# A nanobody against a Sphingomonas nucleotidyltransferase

The target is a nucleotidyltransferase from Sphingomonas, or possibly one domain of it. The binding site spans several strands rich in hydrophobic side chains, along with nearby loops and a scattering of acidic residues.

Target sequence: MLTSDLRETLVMTVDAMRDAQDPWWVISSAAVALHGVTPIEVGDVDVLMSVVDARRLMDRLGVVPIEDGASPMFRSMLFGRWETPPLVVEIMAGV

Starting nanobody: QVQLQESGGGLVQPGGSLRLSCAASGSTHIIDIMGWYRQAPGKQRELVAAINKGGGTAYADSVKGRFTISRDNAKNTVYLQMNSLKPEDTAVYYCTAISKRRYYMYWGQGTQVTVSS

Modelled complex:
């Protein structure tokens, strides 16, 4: 079931991704509500995207990137939390 | 440390089905998202499907309606049911796991899926 918070967060997320150059995906647990068991409320929205798009997005949104202190020889995930929407949007990039 | 072991790949005719499995071991409590990526010869790796702990999913457009990802949290195992397979699904399929708190993505060794007459 889509709450108004989840709906608003998804709309804001899709709008924020308007300039993405690479494929991206939103992982949401809204579909779980159809099984007749009330799902545990999910308090965030997860986004997978490219590192290049994520850096541009986080700069535009003012989100501070979080990166494991991997050496230059390792490809690490880039993470960010965008807390402006009603639910937190967790950005995960490294593919 | 997280280790991922895929199984279930193989050769199948167009229109056929396969089910991939991936068992996670080690520090499995840190895993937030599991998924599958694939890489065909001469192409970059691409997302196939992903699933979080709450059962939320995402699929590549090319596989929607044909592939289903599922997760058994008690067994720390993710499955990919692949139906109506096409030659363009031929690739090495990699199981993946993302830890948000470790800021890291773990990869399996890959399993070959070949769809050919």
């Amino acid at each position: 079931m889509l709450t108004s918070d989840l709906r608003e967060t998804l709309v804001m997320t899709v709008d924020a991704m308007r300039d993405a150059q690479d494929p991206w995906w939103v992982i949401s647990s809204a579909a779980v509500a159809l099984h007749g068991v009330t799902p545990i409320e999910v308090g965030d929205v997860d986004v997978l995207m490219s590192v290049v798009d994520a850096r541009r997005l986080m700069d535009r949104l003012g989100v501070v990137p979080i990166e494991d202190g991997a050496s230059p020889m390792f490809r690490s995930m880039l993470f960010g939390r965008w807390e402006t929407p009603p639910l937190v949007v967790e950005i995960m990039a490294g593919v | 440390q997280v280790q991922l072991q895929e199984s279930g790949g193989g050769l199948v005719q167009p229109g056929g089905s396969l089910r991939l499995s991936c068992a996670a071991s080690g520090s499995t409590h840190i895993i937030d998202i599991m998924g599958w990526y694939r890489q065909a010869p001469g192409k970059q790796r691409e997302l196939v499907a992903a699933i979080n702990k709450g059962g939320g999913t995402a699929y590549a457009d090319s596989v929607k309606g044909r592939f289903t990802i599922s997760r058994d949290n008690a067994k720390n195992t993710v499955y990919l049911q692949m139906n109506s397979l096409k030659p363009e699904d031929t690739a090495v399929y990699y199981c993946t796991a993302i830890s948000k708190r470790r800021y890291y993505m773990y990869w399996g060794q890959g399993t070959q899926v070949t769809v050919s007459s």

All structures and outcomes here are computed rather than measured, with each effect judged by comparing predicted interfaces. Each design adds substitutions to the best binder so far, called the parent. Numbering is sequential along each chain and follows no antibody scheme.

## CDR2, CDR3 and the target's strands

The first design combines N52D, R102E and Y103R. In the parent, Asn52 of the CDR2 loop rests on target Ile27. In CDR3, Arg102 grazes target Asp68 and Tyr103 lies against Ile66 and Phe79. These substitutions probably impair binding, so the parent stays. The packing survives, but the new Asp52 sits near target Asp46, and repulsion between them may contribute.

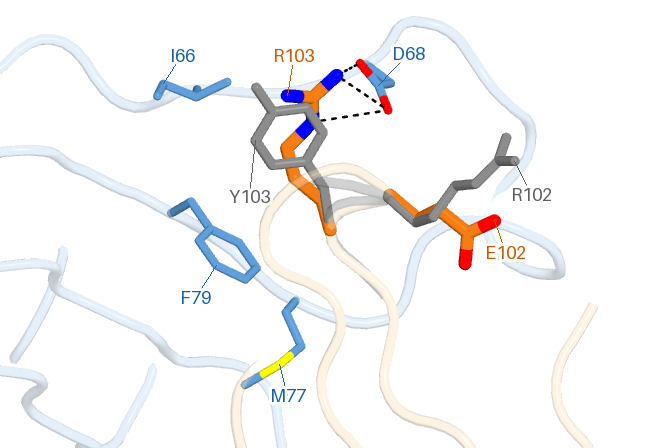
Y103R and R102E near target Ile66, Asp68 and Phe79, with old side chains gray, new ones orange and target residues blue. In every panel, a dashed line is a polar contact in that particular model; the text goes by what most predictions agree on, which may be fewer bonds.

Next come G55A and G56L in CDR2 and Y104I in CDR3. Both glycines skim the target around Val32, while Tyr104 brushes target Phe79. When these are applied, binding should persist about unchanged, and the parent is kept. Leu56 settles on target Ser28, Ser29 and Val32, and Ile104 on Ala70. Lost packing elsewhere, including binder Ile33 on target Asp46, may offset the gains.

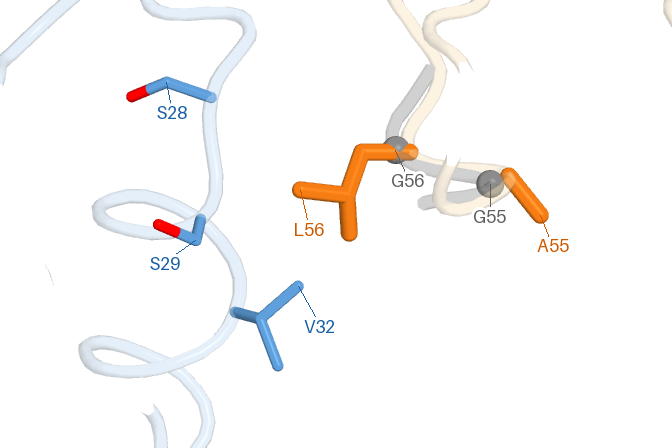
G56L and G55A beside target Ser28, Ser29 and Val32, with the old binder laid onto the new pose.

G54K, G56S and S99G also alter light contacts: the glycines lie near target Ser29 and Val32, and CDR3's Ser99 near Phe79. Predicted binding is far worse than the parent's. Ser56 gains a hydrogen bond to the backbone of target Ser28 and little is lost, so contacts do not explain the drop. Gly99 might make CDR3 too flexible.

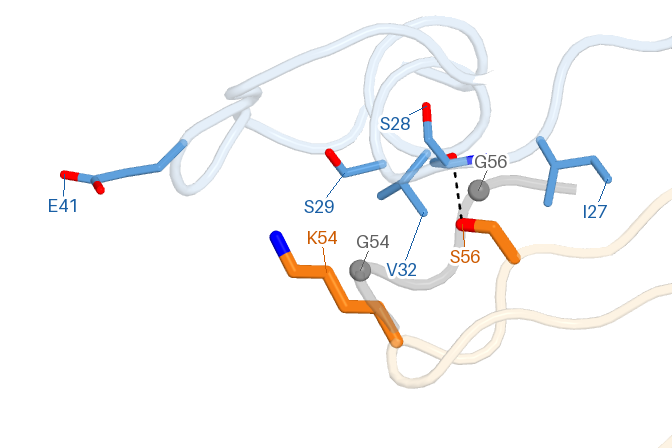
G56S and G54K near target Ser28, Ser29, Val32 and Glu41.

I98Q and Y103L change two CDR3 residues that share target Phe79, with Ile98 also touching Met92 and Tyr103 touching Ile66. The expected affinity trails the parent's by a wide margin. No reliable bound arrangement emerges. Placing a polar glutamine on a hydrophobic patch could be costly, as could losing the aromatic ring.

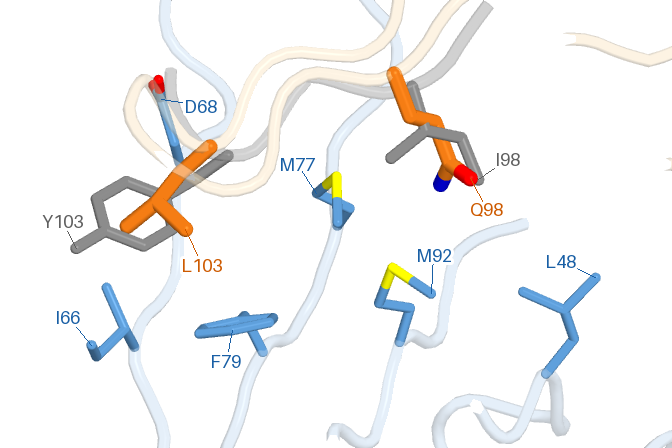
Y103L and I98Q with target Ile66, Phe79 and Met92.

## Around target Trp25 and Asp68

A58I changes a CDR2 alanine lying on target Trp25 and Ile27, while Y104R replaces the tyrosine that brushes Phe79. Once they are introduced, the modelled interaction strengthens, and this design becomes the parent. Ile58 keeps both contacts and reaches target Leu48. Arg104 forms a salt bridge with target Asp68, which also gains a backbone hydrogen bond from binder Met105. Fuller hydrophobic packing and charge pairing are both plausible causes, though their shares cannot be separated.

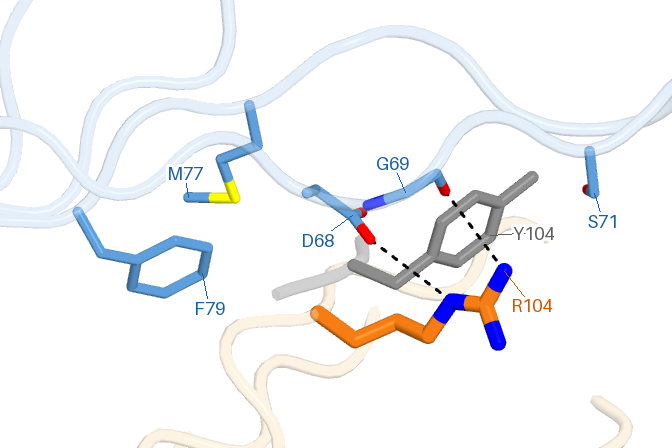
Y104R beside target Asp68, Ser71 and Phe79.

## Target Phe79, Met92 and the neighboring acids

N52P, I98R and Y103L arrive together. The parent's Asn52 touches target Ile27, its Ile98 nestles among Met77, Phe79 and Met92, and its Tyr103 covers Ile66 and Phe79. The combination probably impairs binding severely. The binder cannot be placed with confidence, perhaps because arginine brings a charge into hydrophobic surroundings or proline distorts CDR2.

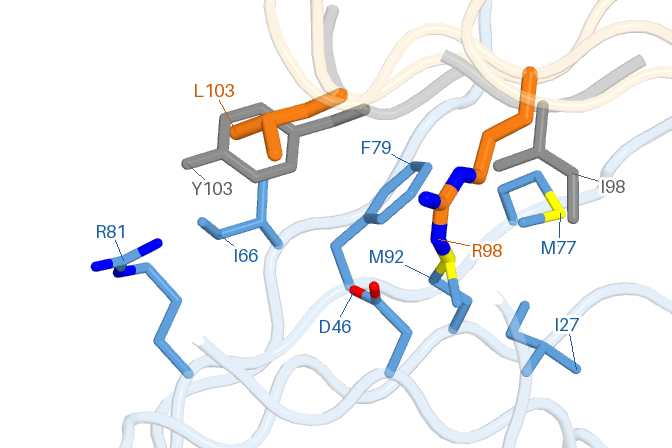
I98R and Y103L with target Ile66, Met77, Phe79 and Met92.

G54V, I98F and M105F affect a glycine grazing target Val32, the same isoleucine, and a CDR3 methionine that rests on target Met77 and bonds through its backbone to Asp68. With these applied, binding should weaken. Phe105 spreads over target Met77, Phe79, Ala93 and Gly94 but lacks the hydrogen bond. Phe98 misses Met77, and binder Lys100 comes off target Met92, so two new rings may crowd this patch.

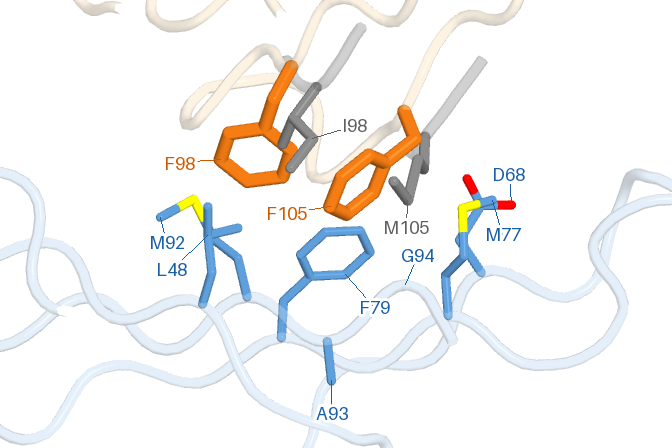
M105F and I98F among target Met77, Phe79, Met92, Ala93 and Gly94.

Another design carries N52M, Y59I and K100N. Binder Asn52 touches target Ile27, and Tyr59 in CDR2 makes a backbone hydrogen bond to target Trp25. CDR3's Lys100 forms salt bridges with target Asp44 and Asp46. Computed binding is far worse than the parent's, with no trustworthy structure to inspect. Losing the positive charge among those acids is a likely contributor.

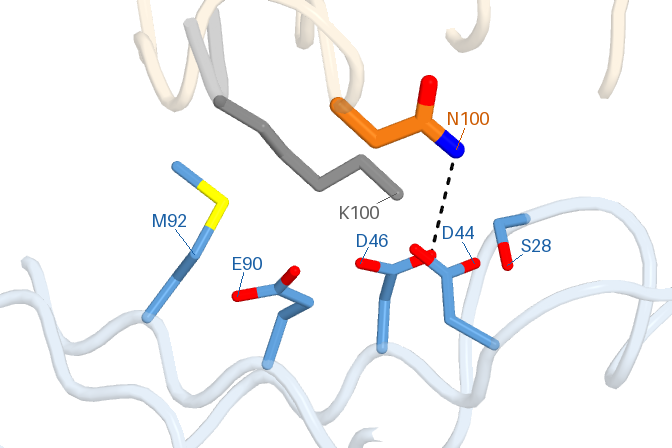
K100N near target Asp44, Asp46, Glu90 and Met92.

I98G removes the side chain facing target Met77, Phe79 and Met92, while Y103F takes the hydroxyl off the ring on Ile66 and Phe79. The predicted affinity falls far short of the parent's. Phe103 keeps both contacts and adds target Arg81, but Gly98 holds nothing consistently, and binder Lys100 loses Met92. The gap left by isoleucine seems the likelier cause.

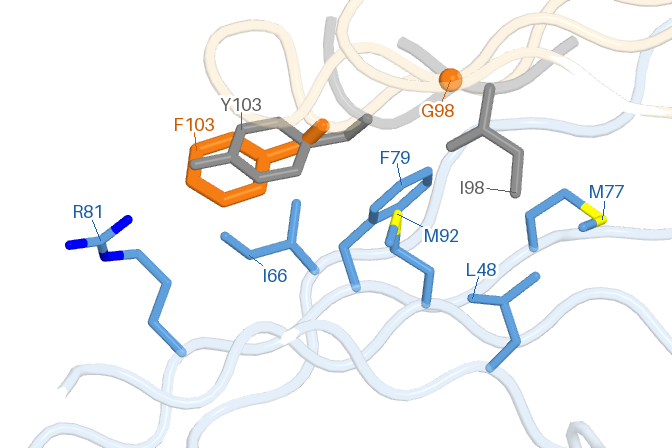
Y103F and I98G with target Ile66, Phe79, Arg81 and Met92.

Y59N and Y103I replace the tyrosine bonded to target Trp25 and the one lying on Ile66 and Phe79. Once they are introduced, the interaction is expected to weaken. Asn59 loses the hydrogen bond. Ile103 retains its partners and adds target Met77, but binder Ile98 slips off Phe79 and Met92. New contacts elsewhere apparently fail to repay these losses.

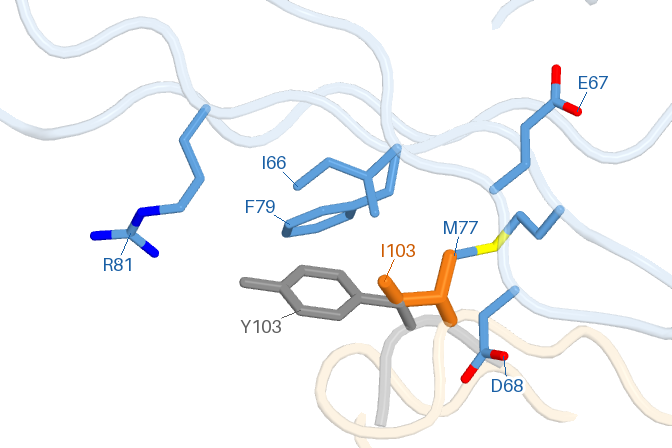
Y103I beside target Ile66, Met77 and Phe79.

G54M and S99T change residues in glancing contact with target Val32 and Phe79, respectively, and Y103V replaces the ring on Ile66 and Phe79. Modelled binding is much worse than the parent's. The binder's placement is uncertain, but valine may be too short for the surface that tyrosine covers.

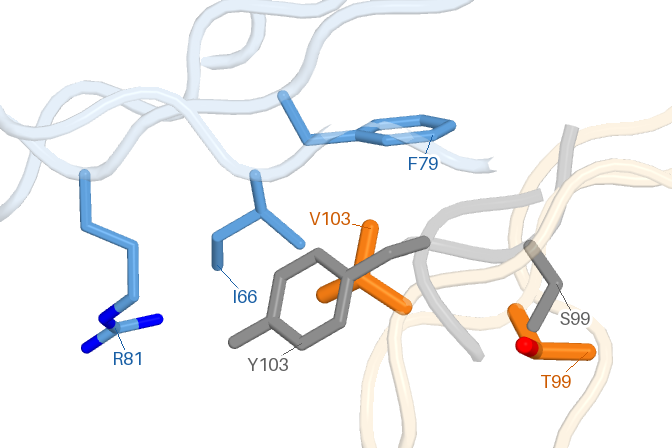
Y103V and S99T near target Ile66, Phe79 and Arg81.

I58H, K100A and R104H span both loops. The parent's Ile58 sits on target Trp25, Ile27 and Leu48, its Lys100 pairs with Asp44 and Asp46, and its Arg104 pairs with Asp68. When these are applied, contact with the target should weaken sharply. No convincing complex results, plausibly because two positive charges facing acids disappear together, histidine being mostly neutral.

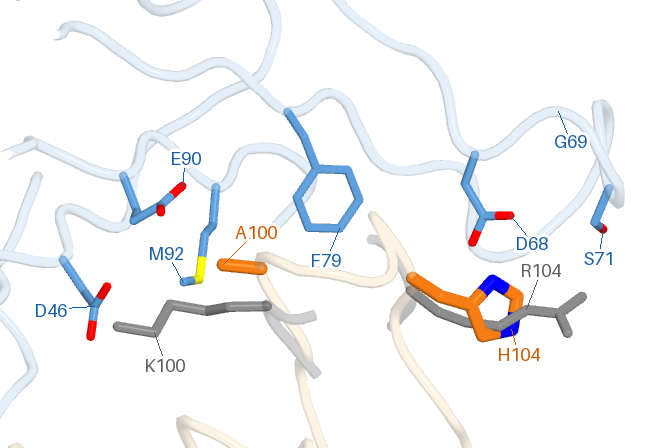
K100A and R104H with target Asp46, Asp68 and Glu90.

Y59R, S99T and K100F change the tyrosine bonded to target Trp25, the serine skimming Phe79 and the lysine bridging Asp44 and Asp46. Predicted binding is far poorer than the parent's, and the bound geometry is unresolved. Phenylalanine cannot form lysine's salt bridges, which may account for much of the loss.

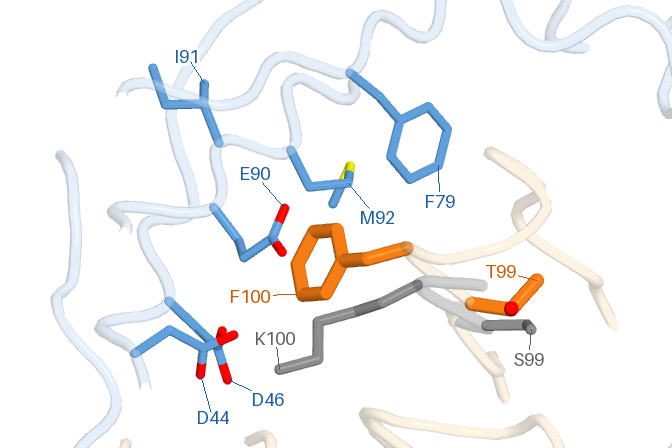
K100F and S99T near target Asp44, Asp46, Phe79 and Glu90.

I33A shortens a CDR1 residue resting on target Ile27 and Met92. With it come S99D, beside target Phe79, and M105E, at the contact with Met77 and Asp68. The computed affinity lags far behind the parent's. There is no dependable model of the contacts, but less hydrophobic packing and two more acids would seem a poor match for this site.

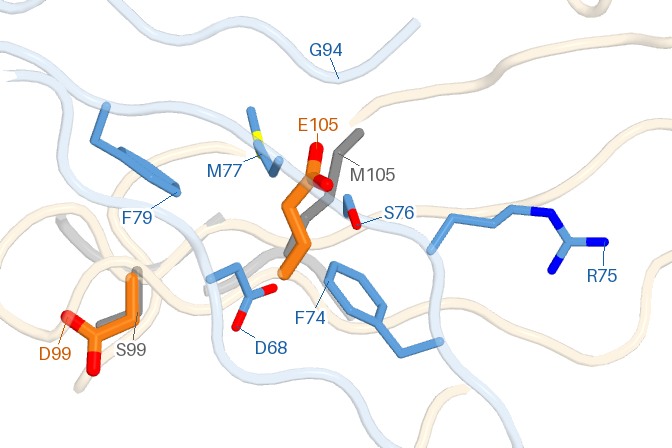
M105E and S99D near target Asp68, Met77 and Phe79, with the variant laid onto the earlier design's pose.

## The strands carrying target Trp25 and Met77

I58T and Y59P alter CDR2 neighbors, one lying on target Trp25, Ile27 and Leu48, the other hydrogen-bonded to Trp25. Once they are introduced, the predicted interaction weakens. Thr58 no longer reaches Leu48, and Pro59 loses the bond, possibly because proline lacks a backbone NH and constrains the chain. Binder Ile33 also leaves target Ile27, and Met105 loses its bond to target Asp68.

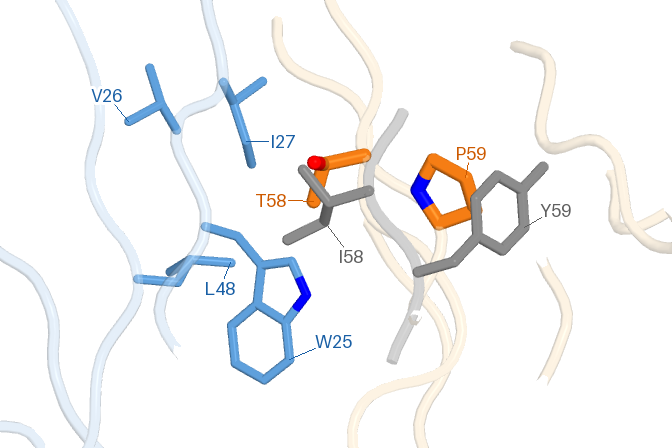
I58T and Y59P beside target Trp25, Ile27 and Leu48.

Y59D, Y103F and M105W replace the tyrosine bonded to target Trp25, the tyrosine on Ile66 and Phe79, and the methionine on Met77. Together they probably improve binding, and all three are kept. Asp59 preserves the backbone bond and Phe103 the packing. Trp105 spreads across target Leu48, Met77, Phe79, Met92, Ala93 and Gly94 while retaining the backbone bond to Asp68.

In the binder's framework, Arg45 gains a hydrogen bond to the backbone of target Gly94, and Tyr94 meets target Met73. Binder Arg104 loses packing against Asp68 but keeps its salt bridge. Tryptophan's broad coverage is an attractive explanation, although no design tests it alone.

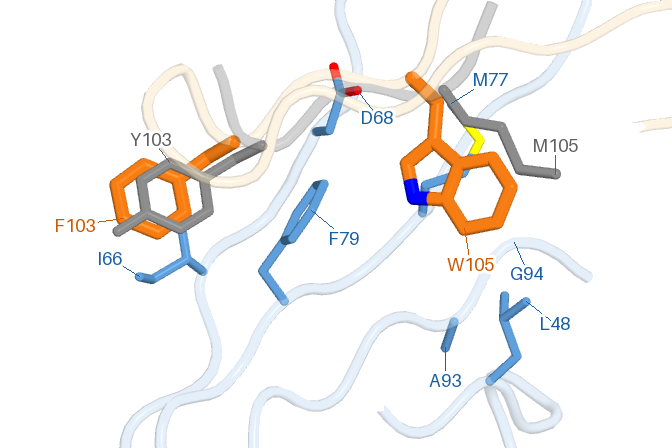
M105W and Y103F among target Leu48, Ile66, Asp68, Met77 and Phe79.

## The whole interface

That last design is the best overall. It carries A58I, Y59D, Y103F, Y104R and M105W and is predicted to bind far better than the starting nanobody, with moderate confidence in the modelled interface.

Final sequence: QVQLQESGGGLVQPGGSLRLSCAASGSTHIIDIMGWYRQAPGKQRELVAAINKGGGTIDADSVKGRFTISRDNAKNTVYLQMNSLKPEDTAVYYCTAISKRRFRWYWGQGTQVTVSS

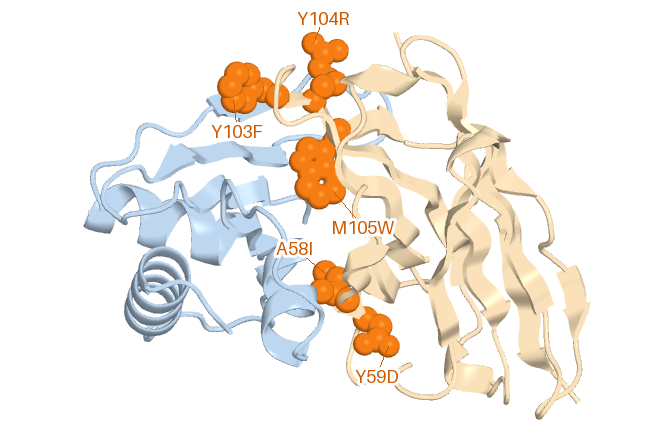
The final complex, with the target pale blue, the binder pale orange and side chains that differ from the start as orange spheres.

Because substitutions always come in groups, preferences at single positions are inferences. The predictions favor a hydrophobic CDR3 cluster around target Phe79: isoleucine at binder position 98, an aromatic ring at 103 and tryptophan at 105. They also favor positive charges beside it, with Lys100 facing target Asp44 and Asp46 and Arg104 facing Asp68. Along target Trp25 and Ile27, they favor hydrophobic packing from binder Ile58 and Ile33, plus a backbone hydrogen bond from position 59, which both tyrosine and aspartate support.

The changes to avoid in the binder, by the same predictions, are a polar, charged or absent side chain at 98, a nonaromatic residue at 103, loss of the charge at 100 and proline at 59. New acids close to the target's own also appear unfavorable, while extra contact from position 56 brings no evident gain.